# Side-chain recognition at a nanobody interface with FabA/FabZ

The target was the beta-hydroxyacyl-(acyl-carrier-protein) dehydratase FabA/FabZ from Flavobacteriia.

Target sequence: MLISKENITSIIPQRAPFVMIDSLLDANETGFNTEFKITADNLFLDNGILSESSLIENIAQTCAAGFGYLNSLIEGGEPKLGFIGAVTQVQVIESAKLNDVIETAVQILSTFDTIHLVEGTAKSNGTVLLSCQMKIVLA

Starting nanobody, numbered sequentially rather than by an antibody scheme: QVQLVESGGGLVQAGGSLRLSCAASGFTFPPTIVAWYRQAPGKEREWVAAIFILTGALKYADSVKGRFTISRDNAKNTVYLQMNSLKPEDTAVYYCYVQTNDVYWGQGTQVTVSA

Computed backbone of the complex, before any changes:
Amino acid sequence: MLISKENITSIIPQRAPFVMIDSLLDANETGFNTEFKITADNLFLDNGILSESSLIENIAQTCAAGFGYLNSLIEGGEPKLGFIGAVTQVQVIESAKLNDVIETAVQILSTFDTIHLVEGTAKSNGTVLLSCQMKIVLA
Amino acid sequence: QVQLVESGGGLVQAGGSLRLSCAASGFTFPPTIVAWYRQAPGKEREWVAAIFILTGALKYADSVKGRFTISRDNAKNTVYLQMNSLKPEDTAVYYCYVQTNDVYWGQGTQVTVSA
């Protein structure tokens, strides 16, 4: 574990109740991993089910945490957070639900200048729930 | 320079309506979350409504569901909060909140709901 739930807001700009990741488990030049437990107070729950938009947000915040962490390791490092230019190739396999633990992996597929193409996969208990690609534009 | 300017607050009777606006300018990165918070006297600032820009999802605190509607005009870079069926407990300073790669707050606009 690189960043615990209690410290996750040190590397992302989101604050309660908008935080959709708990912990950053791993981050390097090839990818990022996070964990997130779905609790009853989650904004995206509807009758115990999370929509695909919640998993896309979880993947997006995983990117923010991963790039934020890597940037924090740089001497004099101000956060070089960016924005999401596109979300593509959304494949919904299964819904997430209350008490699921979401394990999210982001793989960096390619980099062109300040633009990173990534693939995000959200899983619960070994089952893929959603995958997508994102274009991340860093400053 | 980032600026968030709220308007539309005021005094209104219970059961009435108000529409708040937040004009946003000066961002180098587009928003990822836009929201409204409020703070009643002697209470902590609390979240009211939000738009998750990436997906377009709209979310509301339970206390305002069915009465308040958040919306955004992308052409004007302006966020709105339509507040209907207002109650005295809605009395608060309302703050515009915008998240990009950082978090920005407006200065607030007073809403007072009389019985």
């Amino acid at each position: 574990m690189l960043i615990s739930k209690e410290n996750i807001t040190s590397i992302i700009p989101q604050r309660a109740p908008f935080v959709m990741i708990d912990s950053l488990l791993d981050a390097n030049e090839t990818g990022f991993n996070t964990e997130f437990k779905i609790t009853a107070d989650n904004l995206f729950l509807d009758n115990g089910i999370l929509s695909e938009s919640s998993l896309i947000e979880n993947i997006a915040q995983t990117c923010a945490a991963g790039f934020g962490y890597l940037n924090s390791l740089i001497e004099g490092g101000e956060p070089k957070l960016g924005f999401i230019g596109a979300v593509t190739q959304v494949q919904v396999i299964e819904s997430a639900k209350l008490n699921d633990v979401i394990e999210t992996a982001v793989q960096i597929l390619s980099t062109f200048d300040t633009i990173h193409l990534v693939e995000g996969t959200a899983k619960s208990n070994g089952t893929v729930l959603l995958s997508c690609q994102m274009k991340i534009v860093l400053a | 320079q980032v600026q968030l300017v709220e308007s539309g607050g005021g005094l209104v009777q219970a059961g009435g309506s108000l529409r708040l606006s937040c004009a946003a300018s000066g961002f180098t990165f587009p928003p990822t979350i836009v929201a409204w918070y409020r703070q009643a006297p002697g209470k902590e600032r609390e979240w009211v409504a939000a738009i998750f820009i990436l997906t377009g999802a709209l979310k509301y605190a339970d206390s305002v569901k069915g009465r308040f509607t958040i919306s955004r005009d992308n052409a004007k870079n302006t966020v709105y909060l339509q507040m209907n069926s207002l109650k005295p407990e809605d009395t608060a300073v309302y703050y515009c909140y915008v998240q990009t790669n950082d978090v920005y707050w407006g200065q607030g606009t007073q809403v007072t709901v009389s019985a």

Every structure and every effect on binding described here was computed, not measured.

## Trial 1

The starting binder served as the first parent, the best design so far. Its CDR3 was mutated from Y to I at position 97, where the tyrosine lay against target F18. The mutant was classified as affinity-reducing in the prediction and was set aside. I97 made no lasting contact, and binder Q99 lost target Q14. Isoleucine was probably too short to reach F18.

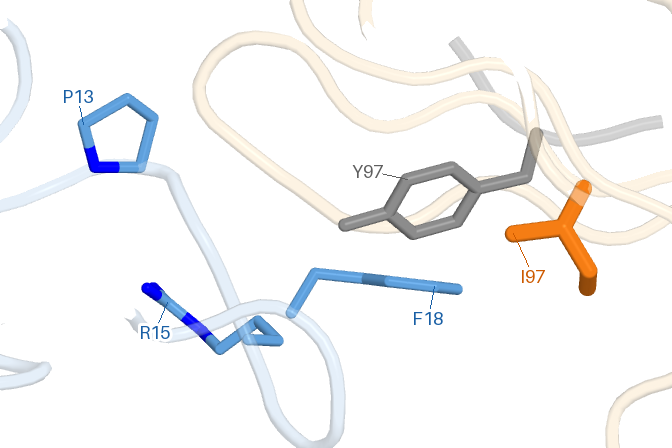
Y to I at position 97 near target P13, R15 and F18, with the old side chain gray, the new one orange and target residues blue. Each close-up shows one of several predicted models, with close polar atoms joined by dashes; the description keeps to bonds found in a majority of the models.

## Trial 2

Four mutations came together: F to H at position 52, Y to M at 97, Q to S at 99 and V to D at 103. In CDR2, F52 had touched target F18, L43, F44 and E57, while the CDR3 residues had covered target P13, Q14 and F18. With these included, the binder was predicted to fall far behind the parent. No reliable binding arrangement emerged. Losing two aromatic rings around F18 may have contributed, but no single mutation could be blamed.

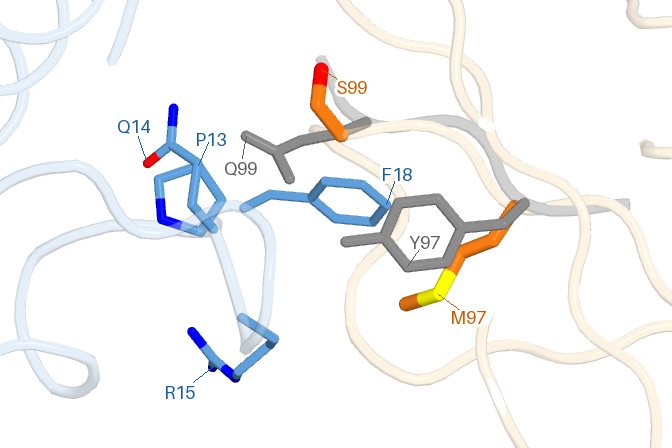
Q to S at position 99 and Y to M at 97, laid onto the parent's pose near target P13, Q14, R15 and F18.

## Trial 3

CDR2 was mutated from T to I at position 55, where threonine had met target S53 and I56. Under this variant, the modelled interaction was strongly favoured, and it became the parent. I55 kept both contacts and added target F44. Binder A57 also reached F44, and binder K59 hydrogen-bonded to the backbone of target L43. Exchanging a hydroxyl for a larger hydrocarbon group probably suited this nonpolar surface.

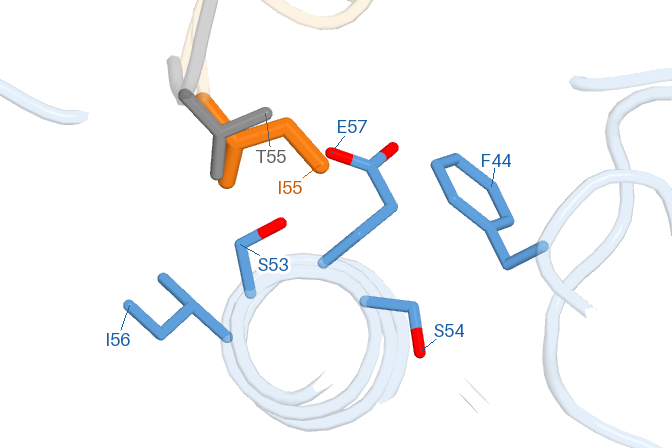
T to I at position 55 near target F44, S53, S54, I56 and E57.

## Trial 4

The mutations were F to D at position 52, Y to G at 97, Q to Y at 99 and N to Q at 101. F52 and Y97 had flanked target F18, Q99 had touched target P13 and Q14, and N101 had touched target L81. So edited, the binder was expected to bind far less strongly and was discarded. Again it could not be placed with confidence. A carboxylate facing a hydrophobic patch and the loss of the tyrosine ring were plausible, but unseparated, causes.

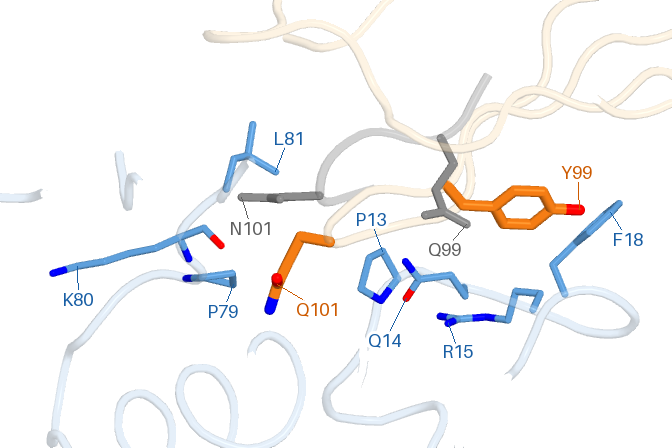
N to Q at position 101 and Q to Y at 99 near target P13, Q14, R15, F18, P79, K80 and L81.

## Trial 5

This trial combined F to L at position 52, T to Q at 100, N to F at 101 and D to T at 102. F52 had rested on the target patch around F18 and F44, N101 had met target L81, and T100 and D102 had only grazed target P13. The computed classification was affinity-enhancing, and all four mutations were carried forward.

The binder shifted on the target. F101 settled among target A60, C63, A64, G82, F83, I84 and I136, and its backbone hydrogen-bonded to target Q14. Q100 touched target F83 and bonded to the backbone of I84, while binder Q99 bonded to target E57. L52 retained target F18, L43 and F44, and T102 stayed peripheral. Burial of the new ring in a largely nonpolar pocket was a likely benefit, though this trial did not isolate it.

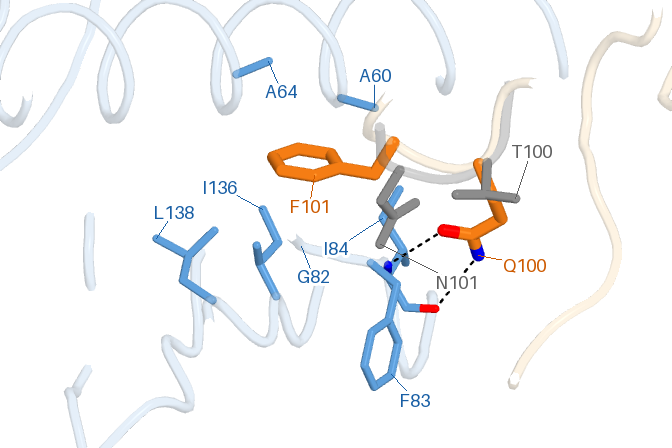
N to F at position 101 and T to Q at 100, with the parent laid onto the new pose, near target A60, A64, G82, F83, I84, I136 and L138.

## Trial 6

A single reversion, F to N at position 101, replaced the ring lying between target A60, A64, I84 and their neighbours. As long as it was included, the binder was predicted to underperform the parent, so F101 stayed. N101 touched only target F83, and binder Q100 lost its bond to target I84. The phenylalanine therefore mattered in its own right, probably by filling space that a small amide could not.

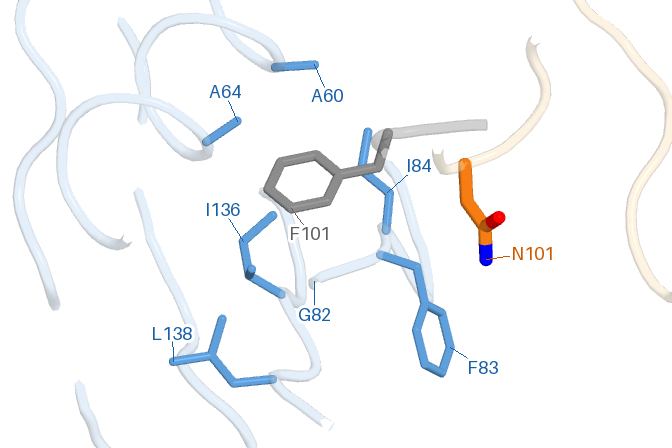
F to N at position 101 near target A60, A64, G82, F83, I84, I136 and L138.

## Trial 7

CDR1 received T to I at position 28 and I to V at 33. T28 had no persistent target contact, whereas I33 lay against target F18 and F44. Interaction was favoured in the model, and this variant became the parent. I28 remained off the interface, and V33 kept both aromatic partners. Binder L54 gained target F44 and E57, along with a hydrogen bond from its backbone to target S53. The smaller valine may have let CDR2 settle closer, but neither mutation was tested alone.

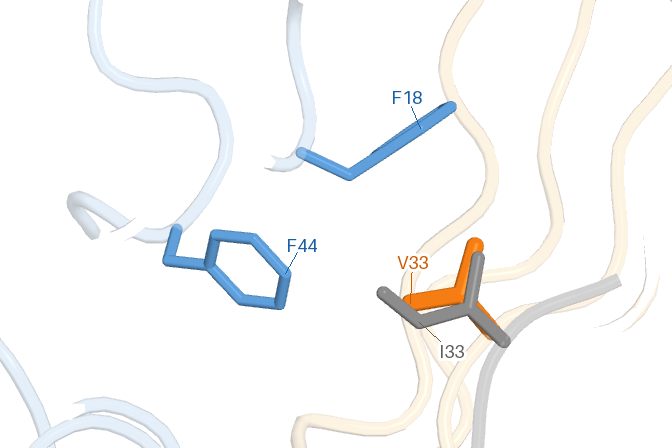
I to V at position 33 near target F18 and F44.

## Trial 8

The mutations were Y to W at position 97 and F to H at 101. In this parent, Y97 touched target F18 and hydrogen-bonded to the backbone of R15, and the pocket around F101 also included target L138. The edited binder was expected to bind much less strongly and was dropped. Its position shifted, with W97 keeping F18 but not the hydrogen bond, and H101 touching only target L81. Aromaticity alone seemed insufficient: histidine is more polar than phenylalanine, and tryptophan lacks tyrosine's hydroxyl.

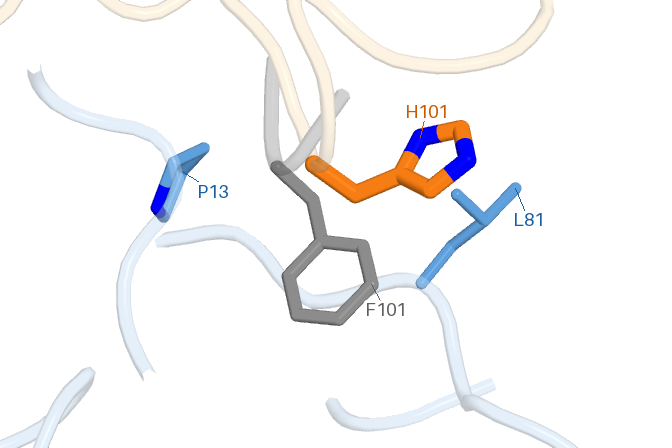
F to H at position 101, with the parent laid onto the new pose, near target P13 and L81.

## Trial 9

F to N at position 101 was tried again, now in the newer parent, whose ring occupied the same target pocket. The prediction classed the mutant as strongly affinity-reducing, and the parent stood. The binder shifted, and N101 lay against target P13, with its backbone hydrogen-bonded to P13 and R15. Binder V33 lost target F44, and binder A35 lost F18. The new polar contacts apparently could not repay an empty pocket and looser packing elsewhere.

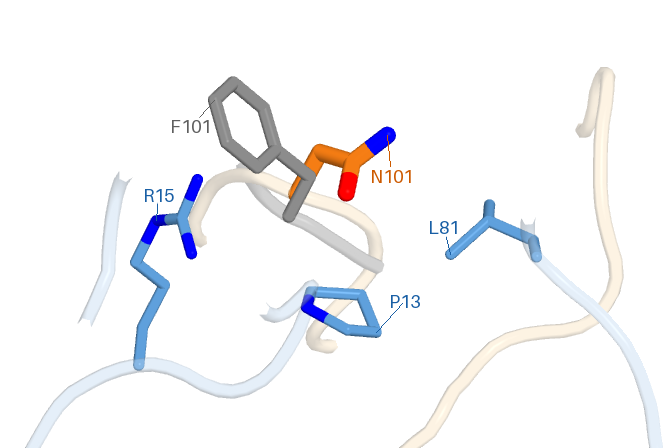
F to N at position 101, with the parent laid onto the new pose, near target P13, R15 and L81.

## Trial 10

CDR2 was mutated from L to V at position 54, where leucine touched target F44, S53 and E57 and bonded through its backbone to S53. With valine included, the binder was predicted to track the parent closely, and L54 was retained. V54 kept only F44, suggesting that the other contacts contributed little.

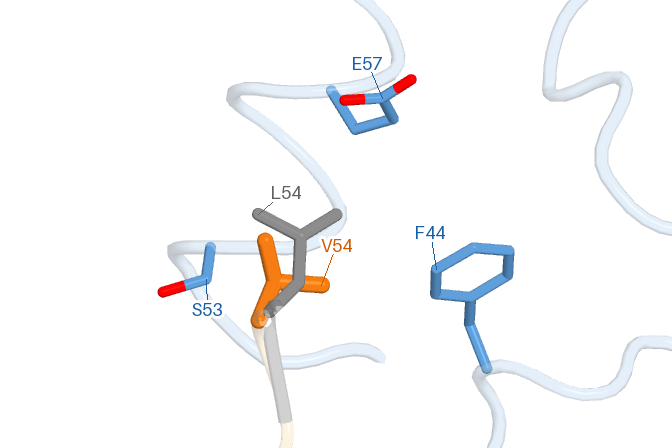
L to V at position 54 near target F44, S53 and E57.

## Trial 11

This trial paired F to E at position 29 with V to R at 103. F29 had lain against target F83, and V103 against target P13 and Q14. Under this variant, the computed interaction was strongly disfavoured, and the parent was kept. E29 still met F83, while R103 retained P13 but came close to target R15. Repulsion between the arginines and a charge beside an aromatic surface could each have been costly.

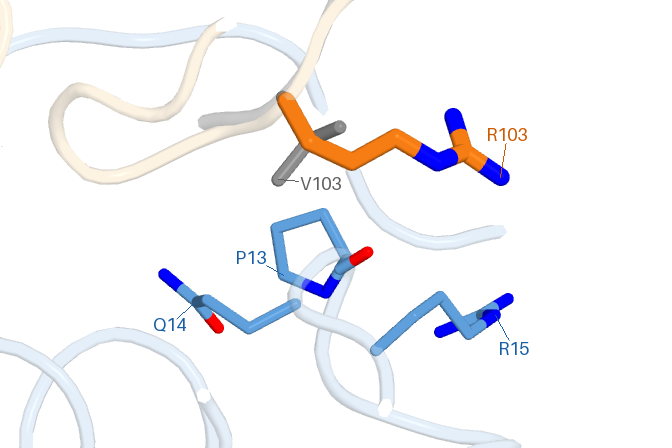
V to R at position 103 near target P13, Q14 and R15.

## Trial 12

CDR1 was mutated from T to N at position 32, where threonine only brushed target E57. The mutant was expected to bind about as strongly as the parent and was not adopted. N32 formed a hydrogen bond to E57, which probably did little more than replace bonds to water.

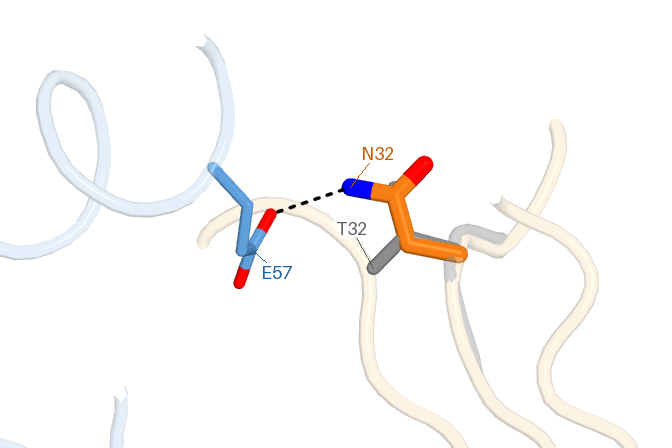
T to N at position 32 near target E57.

## Trial 13

The mutations were A to S at position 35 and Y to P at 97. Both original residues touched target F18, and Y97 also bonded to the backbone of target R15. The predicted classification was strongly affinity-reducing, leaving the parent in place. S35 still met F18, but P97 had no stable partner. Proline removed both ring and hydroxyl and may have strained the base of CDR3, although serine's share was unknown.

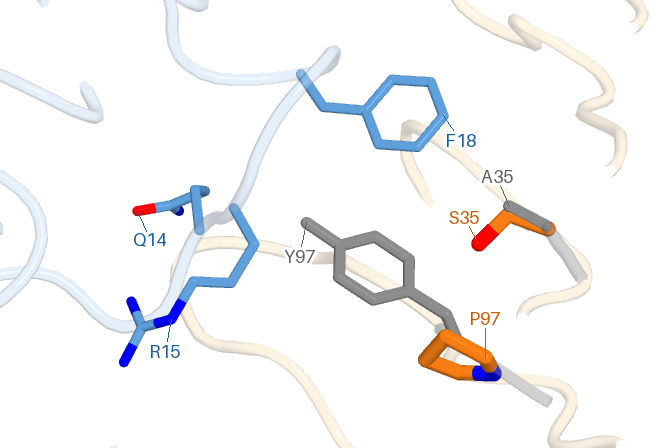
Y to P at position 97 and A to S at 35 near target Q14, R15 and F18.

## Trial 14

This variant carried T to S at position 32, L to N at 54, Y to P at 97 and T to S at 102. T32 and T102 had made only glancing contacts, L54 had met target F44, S53 and E57, and Y97 had engaged target R15 and F18. With these included, the binder was predicted to trail the parent, which was retained. S32 hydrogen-bonded to target E57, N54 to target S53 and S54, and S102 to the backbone of target G82. P97 again contributed no steady contact. The added bonds may have softened the loss of tyrosine without making up for it.

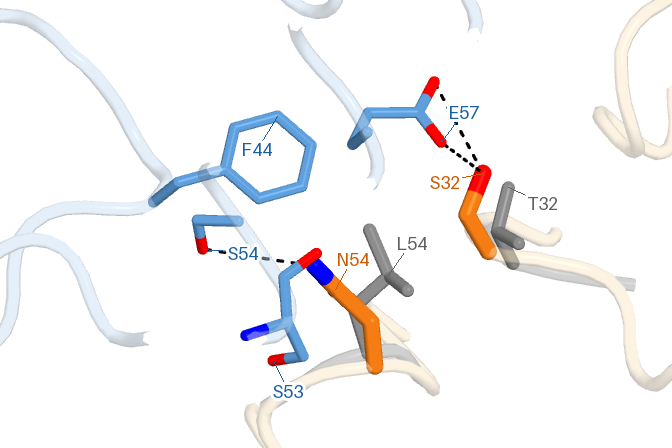
L to N at position 54 and T to S at 32 near target F44, S53, S54 and E57.

## Trial 15

CDR2 received L to N at position 52 and K to R at 59. L52 had touched target F18, L43 and F44, and K59 had touched L43. The modelled interaction was disfavoured, and neither mutation was kept. N52 bonded to the backbone of L43 and retained F44 but lost F18. R59 kept L43 and bonded to the backbone of target L45. Nonpolar coverage of this patch was probably worth more than the new hydrogen bonds.

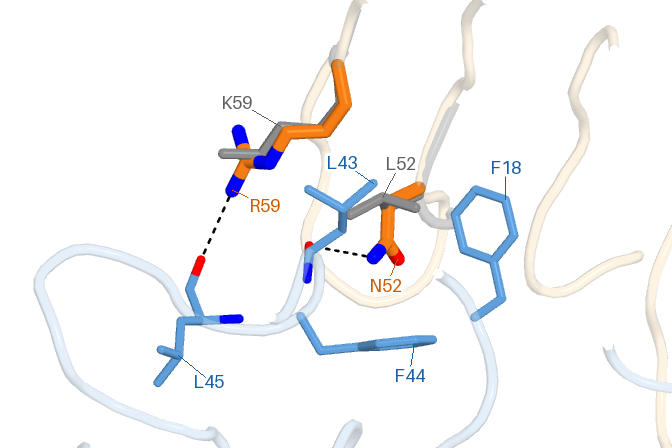
L to N at position 52 and K to R at 59 near target F18, L43, F44 and L45.

## Trial 16

CDR1 was mutated from F to L at position 29, whose ring rested on target F83. So edited, the binder was expected to bind about as strongly, and the parent stayed. L29 touched target I84 instead, suggesting that this site accepted another hydrophobic side chain without needing a ring.

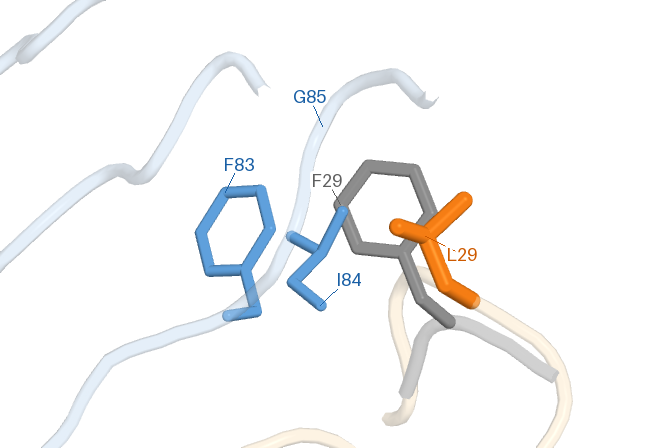
F to L at position 29 near target F83, I84 and G85.

## Trial 17

The mutations were V to I at position 33, L to F at 52, Q to T at 100 and F to S at 101. V33 and L52 had shared target F18 and F44, Q100 had bonded to the backbone of target I84, and F101 had filled its pocket. The mutant was classified as strongly affinity-reducing in the prediction and was discarded. The binder shifted, and although I33 and F52 still met F18, T100 and S101 scarcely reached the target. Vacating the pocket was a likely cause, consistent with the single reversions at 101.

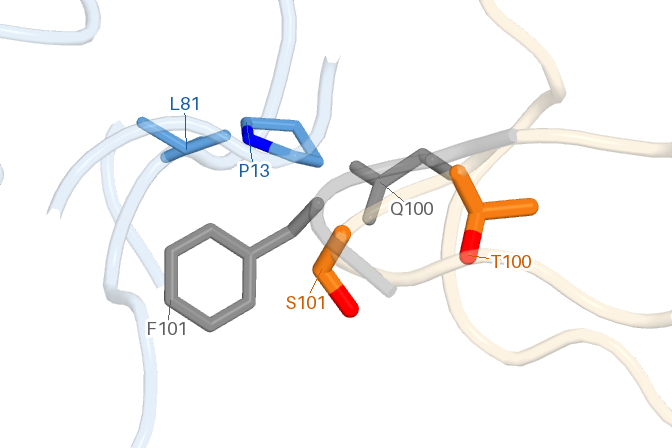
F to S at position 101 and Q to T at 100, with the parent laid onto the new pose, near target P13 and L81.

## Trial 18

This trial combined I to T at position 28, Q to T at 100, F to S at 101 and T to D at 102. I28 and T102 had little or no target contact, whereas Q100 and F101 engaged target I84 and the adjoining pocket. With these mutations, the binder was predicted to underperform the parent, which was kept. It adopted a different pose, with the S101 backbone bonded to target R15, T100 skimming target P13 and Q14, and T28 and D102 free. Losing the buried ring probably mattered again, but the contacts did not explain why the penalty was milder than in trial 17.

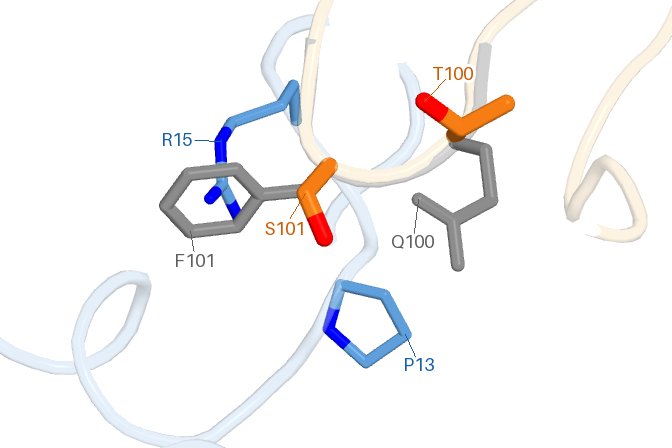
F to S at position 101 and Q to T at 100, with the parent laid onto the new pose, near target P13 and R15.

## What the predictions favoured

The best design came from trial 7 and was predicted to bind far better than the start, through a confidently modelled interface. It carried T to I at position 28, I to V at 33, F to L at 52, T to I at 55, T to Q at 100, N to F at 101 and D to T at 102.

Final sequence: QVQLVESGGGLVQAGGSLRLSCAASGFIFPPTVVAWYRQAPGKEREWVAAILILIGALKYADSVKGRFTISRDNAKNTVYLQMNSLKPEDTAVYYCYVQQFTVYWGQGTQVTVSA

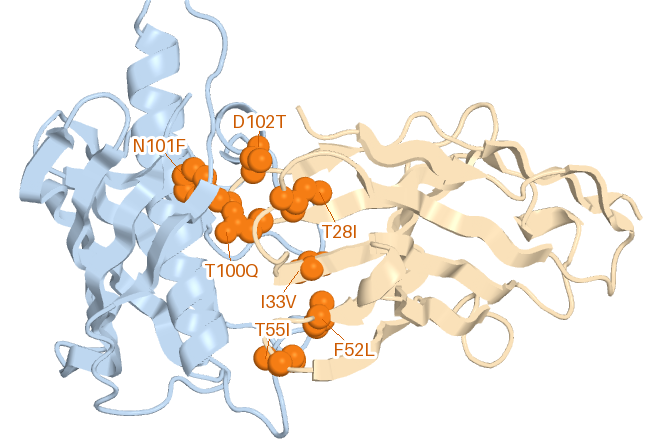
The whole final complex, with the target pale blue, the binder pale orange and side chains that differ from the start shown as orange spheres.

The predictions favoured hydrophobic coverage of two target regions. The first was the pocket around target A60, C63, A64, I84, I136 and L138, best served by phenylalanine at binder position 101. Beside it, binder Q100 and Q99 bonded to the target's I84 backbone and E57, respectively.

The second was the patch of target F18, L43 and F44, covered by binder V33, A35, Y37, W47, A50, L52, I55 and Y97. Single mutations supported isoleucine over threonine at 55 and tyrosine over isoleucine at 97. The tyrosines at 37 and 97 combined ring contact with hydrogen bonds to the target backbone. Binder positions 29 and 54 tolerated another nonpolar residue, and 32 tolerated another small polar one.

The predictions argued against polar replacements at 101 and against giving up Y97. On the less direct evidence of combined mutations, they also disfavoured polar residues at 52, and charge at 29 or at 103 near target R15. Extra hydrogen bonds gave no predicted gain where they came at the expense of hydrophobic contact.